An antibody Fv against tubulin-specific chaperone A

The starting design is an antibody Fv that lies across the helices of tubulin-specific chaperone A from Eurotiomycetidae. All structures and binding effects here are computed from a model's assessment of the interface, not measured.

Target: MAPRSQLEIATSAVQRLVKEEASYRREAEQQKERIKKLEAQDASTDENRDYMLKQERLALEETERIFPSLKQKIEESIAKLNGLLVEEGKKGAESNVEHINAAKEAIANARVAEREIA

Starting design: VH: QVQLVQSGAEVKKPGSSVKVSCKASGGIFSGDLYSWVRQAPGQGLEYLGWIYPGKGETKYNEKFKGRVTITADKSTSTAYMELSSLRSEDTAVYYCARASKRRYIGFTLAYWGQGTMVTVSS VL: DVVMTQSPLSLPVTLGQPASISCRSSQSLDSDHGSSDLYWFQQRPGQSPRRLIYKAFLRYSGVPDRFSGSGSGTDFTLKISRVEAEDVGVYYCMQLLHEPYTFGQGTKLEIK

Backbone model:
């Protein structure tokens, strides 16, 4: 298999960050649902309920703390990929259209993921 | 808030066994994984295995399979590691560590005990 | 077993200067959920290991922002933007993707 170009490597890096964002978002959504269920329980029916609620709230806080770092990483990765797209475009007829299209799609998806970060 | 407190130092003869305890406070004991890691004097870290007390599931590093047993007591929130047929090269600090497995983001290995020195000498 | 190789093994640094530690794995650490299962720990003299970085680049709560992680696949880096006296100790990378889980040899950071 031929070595992957820097454009391909950077495209994959952006794609991984989009997948990571989706994973962390789903984790936060599930944590919020578990918190709602615990809040709805009568505290007198389960003496561990208050501990479980505290643990879930701390876990949600930890998950939500990820998003500022992730947003910064996504922005940096998009910037790197844009620079490599410019260099690939300079190749004219020798540019790889499939790699260019994949990079543009990865950037578009990353912009969506970035907008979903509050 | 989450703390792991291990049992005290031990001096053992070759061929004997040692059992180290790791008491967890804070959080839900059965909801996390408890791992055991050792460090020989002046050396790096070596993974022994883990237990998930909620299901009683264990996994061992094959290097130690047959000599190491990891257990947990949910009623006391305590994990245990027992190493048998001790040799001088088993002299090390033994650590427990606590990790949560998250459904979508995987392990978060976050908390370590203070360590337990086990010295094996004749 | 996945072999984790750190470099350098000894890292003397002047206070206030940056430090960089490399960790290379013998197999890819990229996981199904898109992140790399690569972790960094700090062990100060006489202490147990302390958490620093999870999933290659995420800081645990309470870890100063002068610590940062990067990398994917098989090549990873821990950086300290400005080394402080309290940063003295041994730094380990660890992989949690392939059992048995394994650590790098450690990098001893010292102040010149």
């Amino acid at each position: 298999m031929a070595p992957r170009s820097q454009l391909e490597i950077a495209t994959s890096a952006v794609q991984r960050l989009v997948k990571e964002e989706a994973s962390y978002r789903r984790e936060a959504e599930q944590q919020k649902e578990r918190i709602k269920k615990l809040e709805a329980q009568d505290a007198s029916t389960d003496e561990n309920r208050d501990y479980m609620l505290k643990q879930e709230r701390l876990a949600l806080e930890e998950t939500e703390r990820i998003f500022p770092s992730l947003k910064q990483k996504i922005e940096e990765s998009i910037a790197k990929l844009n620079g490599l797209l410019v260099e690939e475009g300079k190749k004219g007829a020798e540019s790889n259209v499939e790699h260019i299209n994949a990079a543009k799609e990865a950037i578009a998806n990353a912009r969506v993921a970035e907008r979903e970060i509050a | 808030q989450v703390q792991l407190v291990q049992s005290g130092a031990e001096v053992k003869k070759p061929g004997s066994s040692v059992k180290v305890s790791c008491k967890a406070s804070g959080g839900i004991f059965s909801g996390d994984l408890y791992s055991w890691v050792r460090q020989a004097p002046g050396q790096g870290l070596e993974y022994l295995g883990w237990i998930y007390p909620g299901k009683g599931e264990t996994k061992y590093n094959e290097k130690f399979k047959g000599r190491v047993t990891i257990t947990a007591d949910k009623s006391t929130s305590t994990a245990y590691m027992e190493l048998s047929s001790l040799r001088s090269e088993d002299t090390a600090v033994y650590y427990c560590a606590r990790a949560s497995k998250r459904r979508y983001i995987g392990f978060t290995l976050a908390y370590w005990g203070q360590g337990t020195m086990v010295t094996v000498s004749s | 077993d996945v072999v984790m190789t750190q470099s350098p093994l000894s890292l003397p640094v002047t206070l206030g200067q940056p430090a960089s530690i490399s960790c290379r794995s013998s197999q890819s650490l990229d996981s199904d959920h898109g992140s790399s299962d690569l972790y960094w720990f700090q062990q100060r003299p006489g202490q147990s290991p302390r958490r620093l970085i999870y999933k290659a680049f995420l800081r645990y709560s309470g870890v100063p922002d002068r610590f940062s992680g990067s990398g994917s696949g098989t090549d990873f880096t821990l950086k300290i933007s400005r080394v402080e006296a309290e940063d003295v100790g041994v730094y380990y990378c660890m992989q949690l993707l392939h059992e048995p889980y394994t650590f790098g040899q450690g990098t001893k950071l010292e102040i010149k």

Numbering is sequential along each chain. HC and LC mark the binder's heavy and light chains, and unprefixed residues belong to the target.

CDR-H3, the third heavy-chain loop, gathers around Glu27, while HC Ile28 rests on Met52 and Gln55. CDR-L1 follows the helix from Arg16 to Ser23, and CDR-L2 covers a hydrophobic patch including Leu17, Tyr24, Ile66 and Leu70. Each variant is compared with the baseline, the best design so far.

The first variant pairs HC Ala110Asp with LC Asp30Leu. The alanine has no stable contact, while the aspartate forms a salt bridge with Arg16. Predicted affinity decreases. The variant cannot be placed reliably, so its contacts are unknown and neither swap can be singled out.

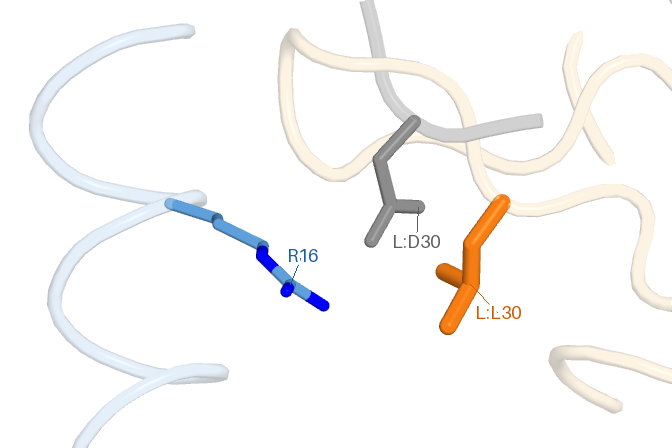
LC Asp30Leu beside target Arg16, with the old side chain gray, the new one orange and target residues blue. Each close-up shows one of several predicted models, with close polar atoms joined by dashes; the text follows the consensus of the predictions, so the two can differ.

Next come HC Arg102Thr, LC Gly34Lys and LC Lys55Val. The arginine lies against Glu27 and pairs with Glu62, the glycine grazes Arg16, Lys19 and Glu20, and the lysine brushes Tyr24. The combination is expected to hurt. No dependable structure emerges, but a short, neutral threonine cannot replace arginine's salt bridge, which may contribute.

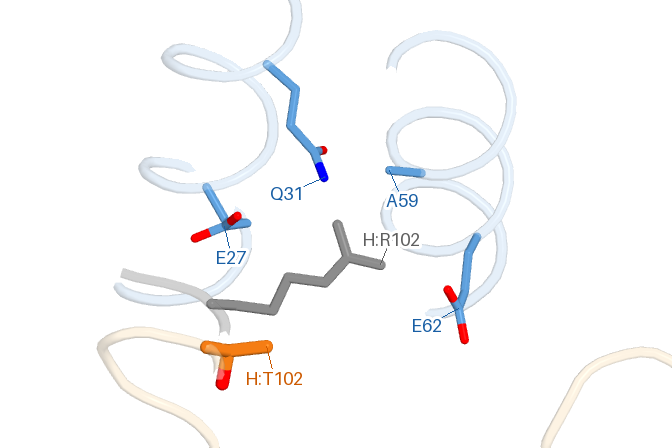
HC Arg102Thr, overlaid on the baseline pose, near target Glu27 and Glu62.

LC Phe57Asn replaces a ring resting on Leu17, Leu70 and Lys73, and LC Ser61Asp changes a residue that just reaches Arg65. Predicted affinity falls. The new contacts are uncertain, though small, polar asparagine would probably cover the two leucines poorly.

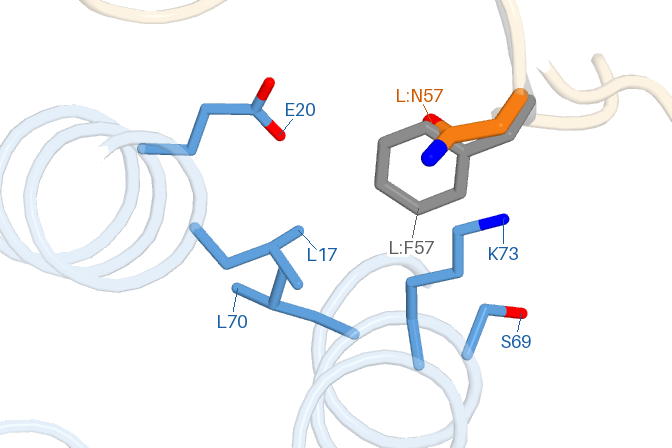
LC Phe57Asn, overlaid on the baseline pose, near target Leu17, Leu70 and Lys73.

Another variant joins HC Tyr104Phe with LC His33Gly. The tyrosine lies against Ser23, Arg26 and Glu27, with a backbone hydrogen bond to Glu27, and the histidine has one to Ser23. These swaps are expected to hurt. Without a trustworthy pose, the missing hydroxyl and a floppier CDR-L1 are only possible explanations.

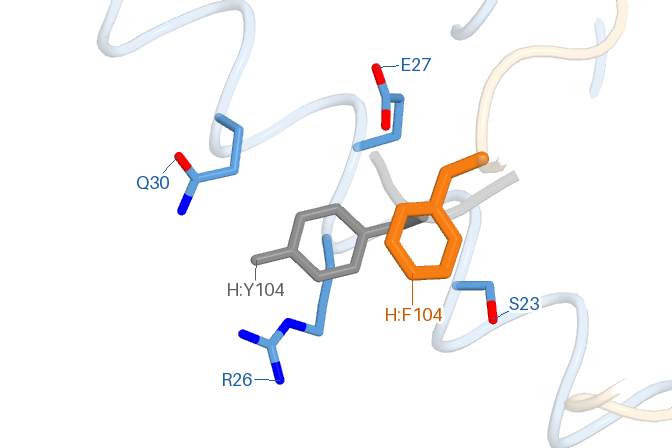
HC Tyr104Phe, overlaid on the baseline pose, near target Ser23, Arg26 and Glu27.

HC Asp32Asn and LC Ser61Asp alter residues that skim Gln55 and Arg65, respectively. The result is a decrease in predicted affinity. The binding geometry is unresolved, and such faint original contacts do not explain the loss.

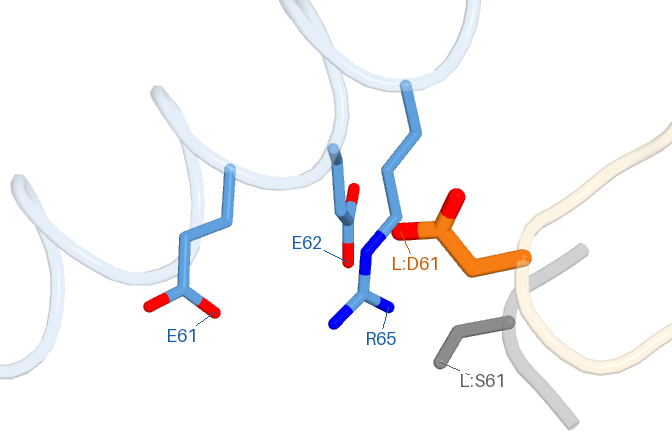
LC Ser61Asp near target Glu61, Glu62 and Arg65.

HC Ser100Met, at a position without a lasting contact, is tried with LC Asp30Val, at the salt bridge to Arg16. Predicted affinity increases greatly, and both swaps enter the baseline. Valine now rests against Arg16, while methionine has no consistent partner. Arginine's hydrocarbon stem can support nonpolar packing, which may suit compact valine. Leucine here belonged to a losing pair, however, so either shape or the accompanying swap probably matters.

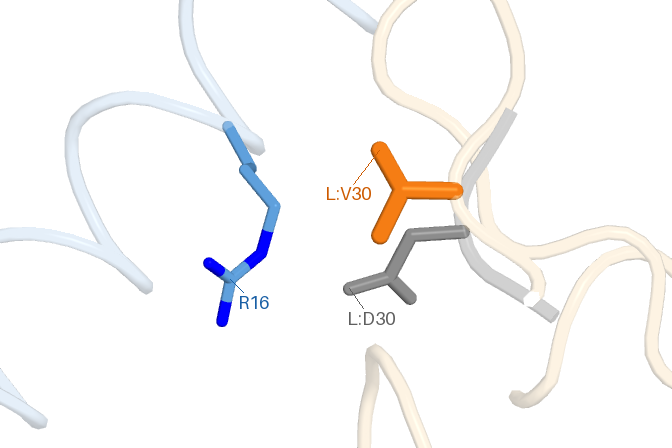
LC Asp30Val beside target Arg16.

On this baseline, HC Gly31Arg, HC Ala99Ser and HC Ala110Asp change three residues with no stable hold on the target. Together they are expected to help greatly, and all three are carried forward. HC Arg31 forms a salt bridge with Glu56, while the other two still lack steady contacts.

Elsewhere, HC Ile28 gains packing against Met52, HC Met100 reaches Ala59, and HC Ile105 adds a backbone hydrogen bond to Glu27. In exchange, HC Tyr104 leaves Gln30, HC Ile105 leaves Ser23, and LC His33 loses its hydrogen bond to Ser23. Arginine's reach and positive charge offer a plausible reason for the gain, but the other swaps may reshape CDR-H3. HC Ala110Asp has now appeared in both a loss and a gain, so its own effect is unclear.

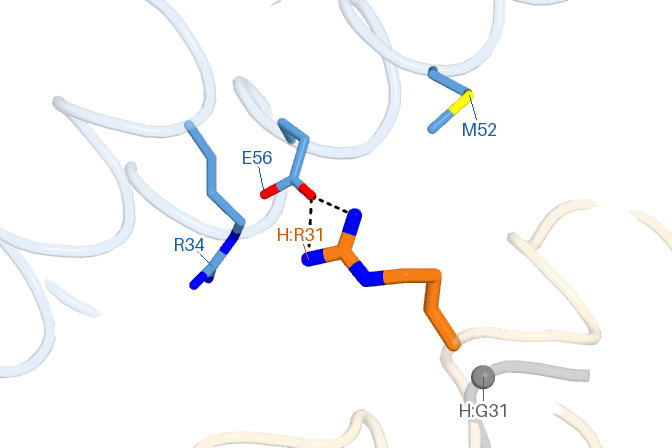
HC Gly31Arg near target Arg34, Met52 and Glu56.

The next variant combines HC Tyr104Phe, HC Phe107Leu and LC Val30Asp. The tyrosine sits on Ser23, Arg26 and Glu27, HC Phe107 has no regular partner, and the valine touches Arg16. Predicted affinity drops sharply, and no reliable pose results. Both variants lacking the tyrosine hydroxyl fare worse, hinting that it suits this polar patch, although undoing the valine or disturbing the loop could also be responsible.

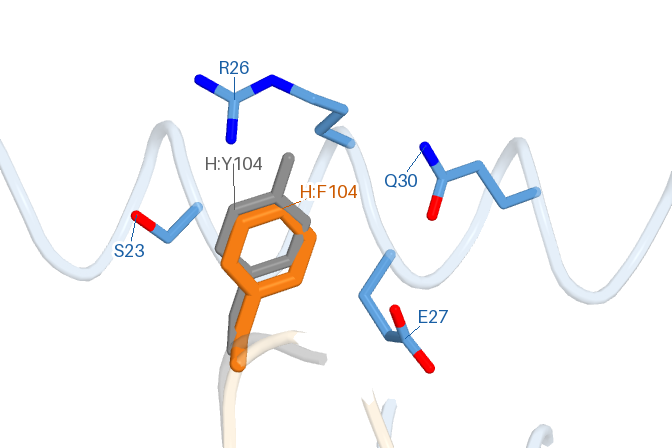
HC Tyr104Phe near target Ser23, Arg26, Glu27 and Gln30.

LC His33Gln, LC Ser35Asn and LC Lys55Trp all surround Glu20. The histidine now shares a backbone-to-backbone hydrogen bond with it and leans on Ser23, the serine rests against it, and the lysine grazes it and Tyr24. This set is expected to hurt badly. Its contacts cannot be assigned, but the larger asparagine and tryptophan might crowd the helix.

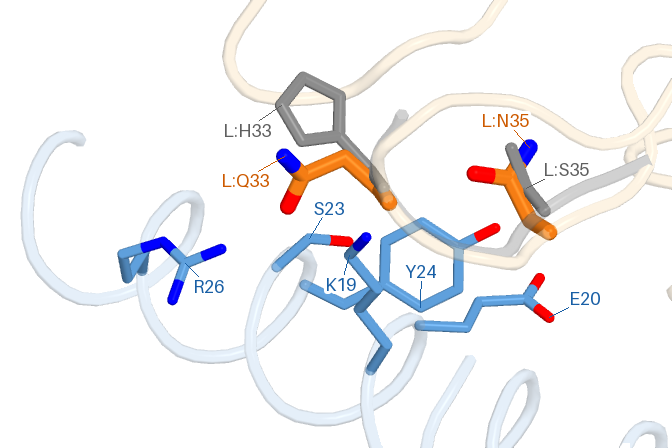
LC His33Gln and LC Ser35Asn, overlaid on the baseline pose, near target Glu20 and Ser23.

HC Gly26Glu changes a residue lightly touching Tyr51 and Gln55, and LC Leu58Gly changes one nestled against Tyr24 and Ile66. A large decrease in predicted affinity follows. The pose is uncertain, but glycine has no side chain to fill leucine's place, so lost hydrophobic packing is a likely contributor.

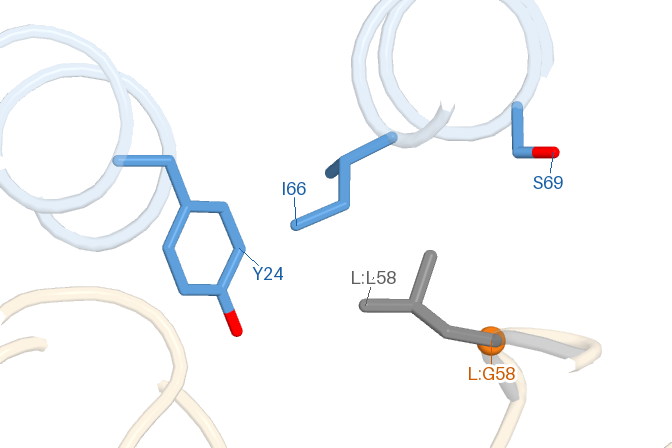
LC Leu58Gly, overlaid on the baseline pose, near target Tyr24 and Ile66.

LC His33Glu and LC Ser35Thr revisit the histidine at Glu20 and Ser23 and the serine against Glu20. The pair is expected to hurt considerably. There is no dependable structure to inspect, though glutamate could repel Glu20, and threonine's extra methyl may fit poorly.

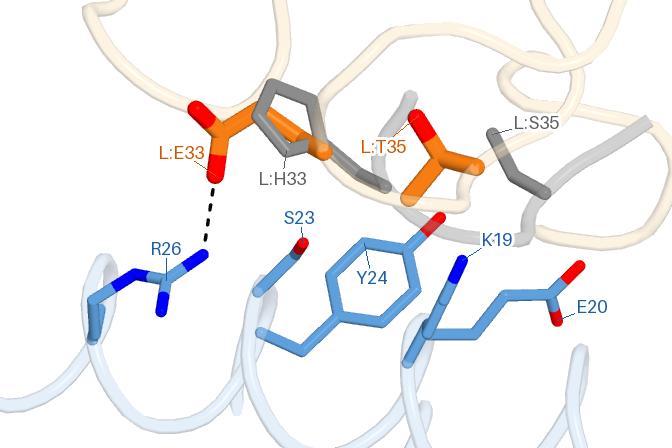
LC His33Glu and LC Ser35Thr near target Lys19, Glu20 and Ser23.

HC Met100Trp is tried alongside LC Tyr54Lys and LC Phe57Glu. The methionine contacts Ala59, the tyrosine Ile66, and the phenylalanine Leu17, Leu70 and Lys73. Predicted affinity decreases steeply, leaving the placement unclear. Trading two aromatic rings for charges probably suits the hydrophobic patch poorly, and tryptophan may be too bulky beside Ala59.

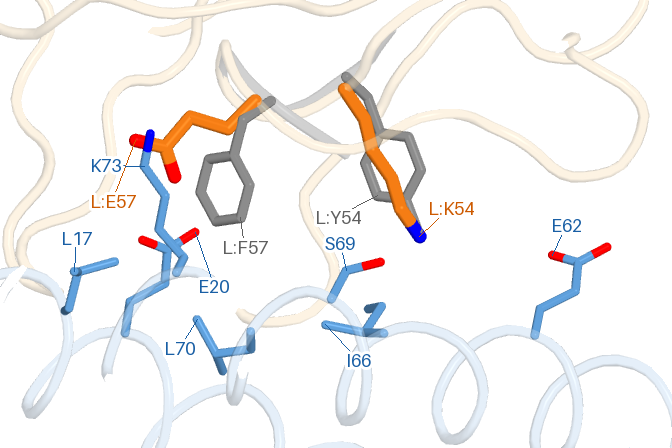
LC Phe57Glu and LC Tyr54Lys, overlaid on the baseline pose, near target Leu17, Ile66, Leu70 and Lys73.

HC Asp110Pro, at a position with no stable contact, accompanies LC His33Glu and LC Ser35Thr, whose original residues sit at Glu20. These swaps are expected to hurt greatly, and the new contacts are unknown. The light-chain pair already gives a large loss alone, so this says little about proline.

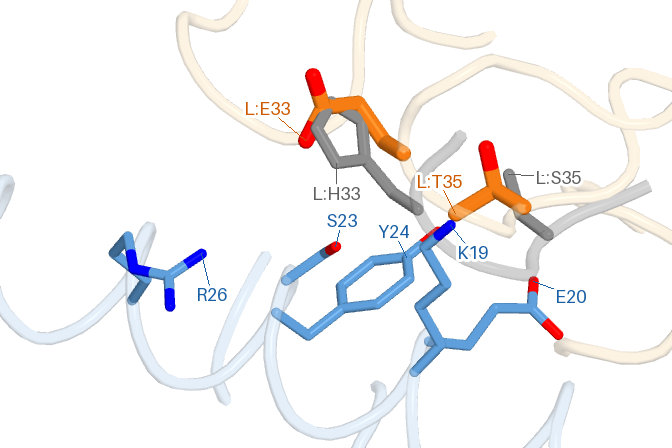
LC His33Glu and LC Ser35Thr near target Glu20, Ser23 and Tyr24.

HC Gly26Asp and LC Gly34Tyr replace two glycines, the first skimming Tyr51 and Gln55, the second Arg16, Lys19 and Glu20. Predicted affinity decreases. The aspartate hydrogen-bonds to Gln55, and the tyrosine lies against Lys19 and Glu20. However, LC Asp32 loses its backbone hydrogen bond to Lys19, and LC His33 loses both its bond with Glu20 and its contact with Ser23. The ring may displace CDR-L1, costing more than the new contacts supply.

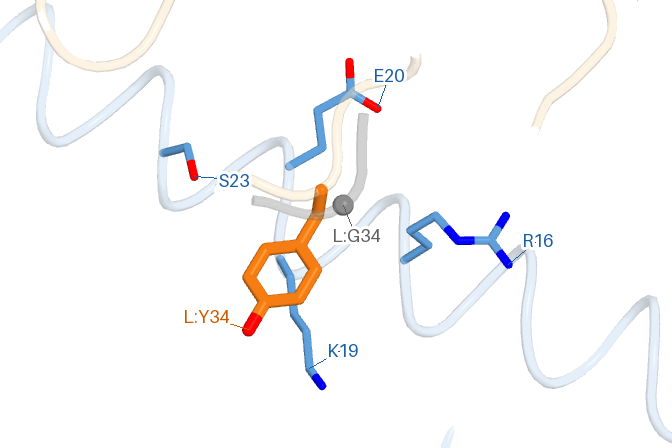
LC Gly34Tyr near target Arg16, Lys19, Glu20 and Ser23.

The best design overall carries HC Gly31Arg, HC Ala99Ser, HC Ser100Met, HC Ala110Asp and LC Asp30Val. Its interface is confidently modelled, and its predicted affinity is far above the starting design's.

Final design: VH: QVQLVQSGAEVKKPGSSVKVSCKASGGIFSRDLYSWVRQAPGQGLEYLGWIYPGKGETKYNEKFKGRVTITADKSTSTAYMELSSLRSEDTAVYYCARSMKRRYIGFTLDYWGQGTMVTVSS VL: DVVMTQSPLSLPVTLGQPASISCRSSQSLVSDHGSSDLYWFQQRPGQSPRRLIYKAFLRYSGVPDRFSGSGSGTDFTLKISRVEAEDVGVYYCMQLLHEPYTFGQGTKLEIK

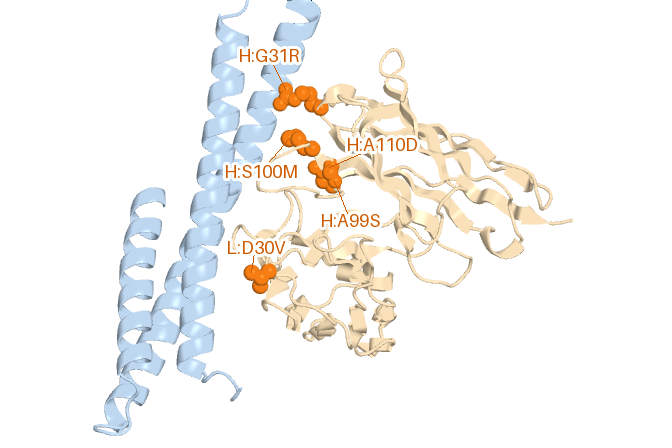
The final complex, with the target pale blue, the binder pale orange and side chains that differ from the start as orange spheres.

Against this target, the predictions favor a CDR-H3 whose backbone at HC Arg103, HC Tyr104 and HC Ile105 hydrogen-bonds to Glu27, with tyrosine and isoleucine covering the nearby surface. They favor long, positive side chains at HC 31 and HC 102, facing Glu56 and Glu62. Nonpolar packing comes from HC Ile28 at Met52, HC Met100 at Ala59 and compact LC Val30 at Arg16, while LC Tyr54, LC Phe57 and LC Leu58 cover the hydrophobic patch.

The predictions disfavor shrinking or charging the residues over that patch, and adding bulk or negative charge near Glu20, where LC His33, LC Gly34 and LC Ser35 fare best unchanged. Because every variant combines swaps, these position-by-position preferences remain inferences.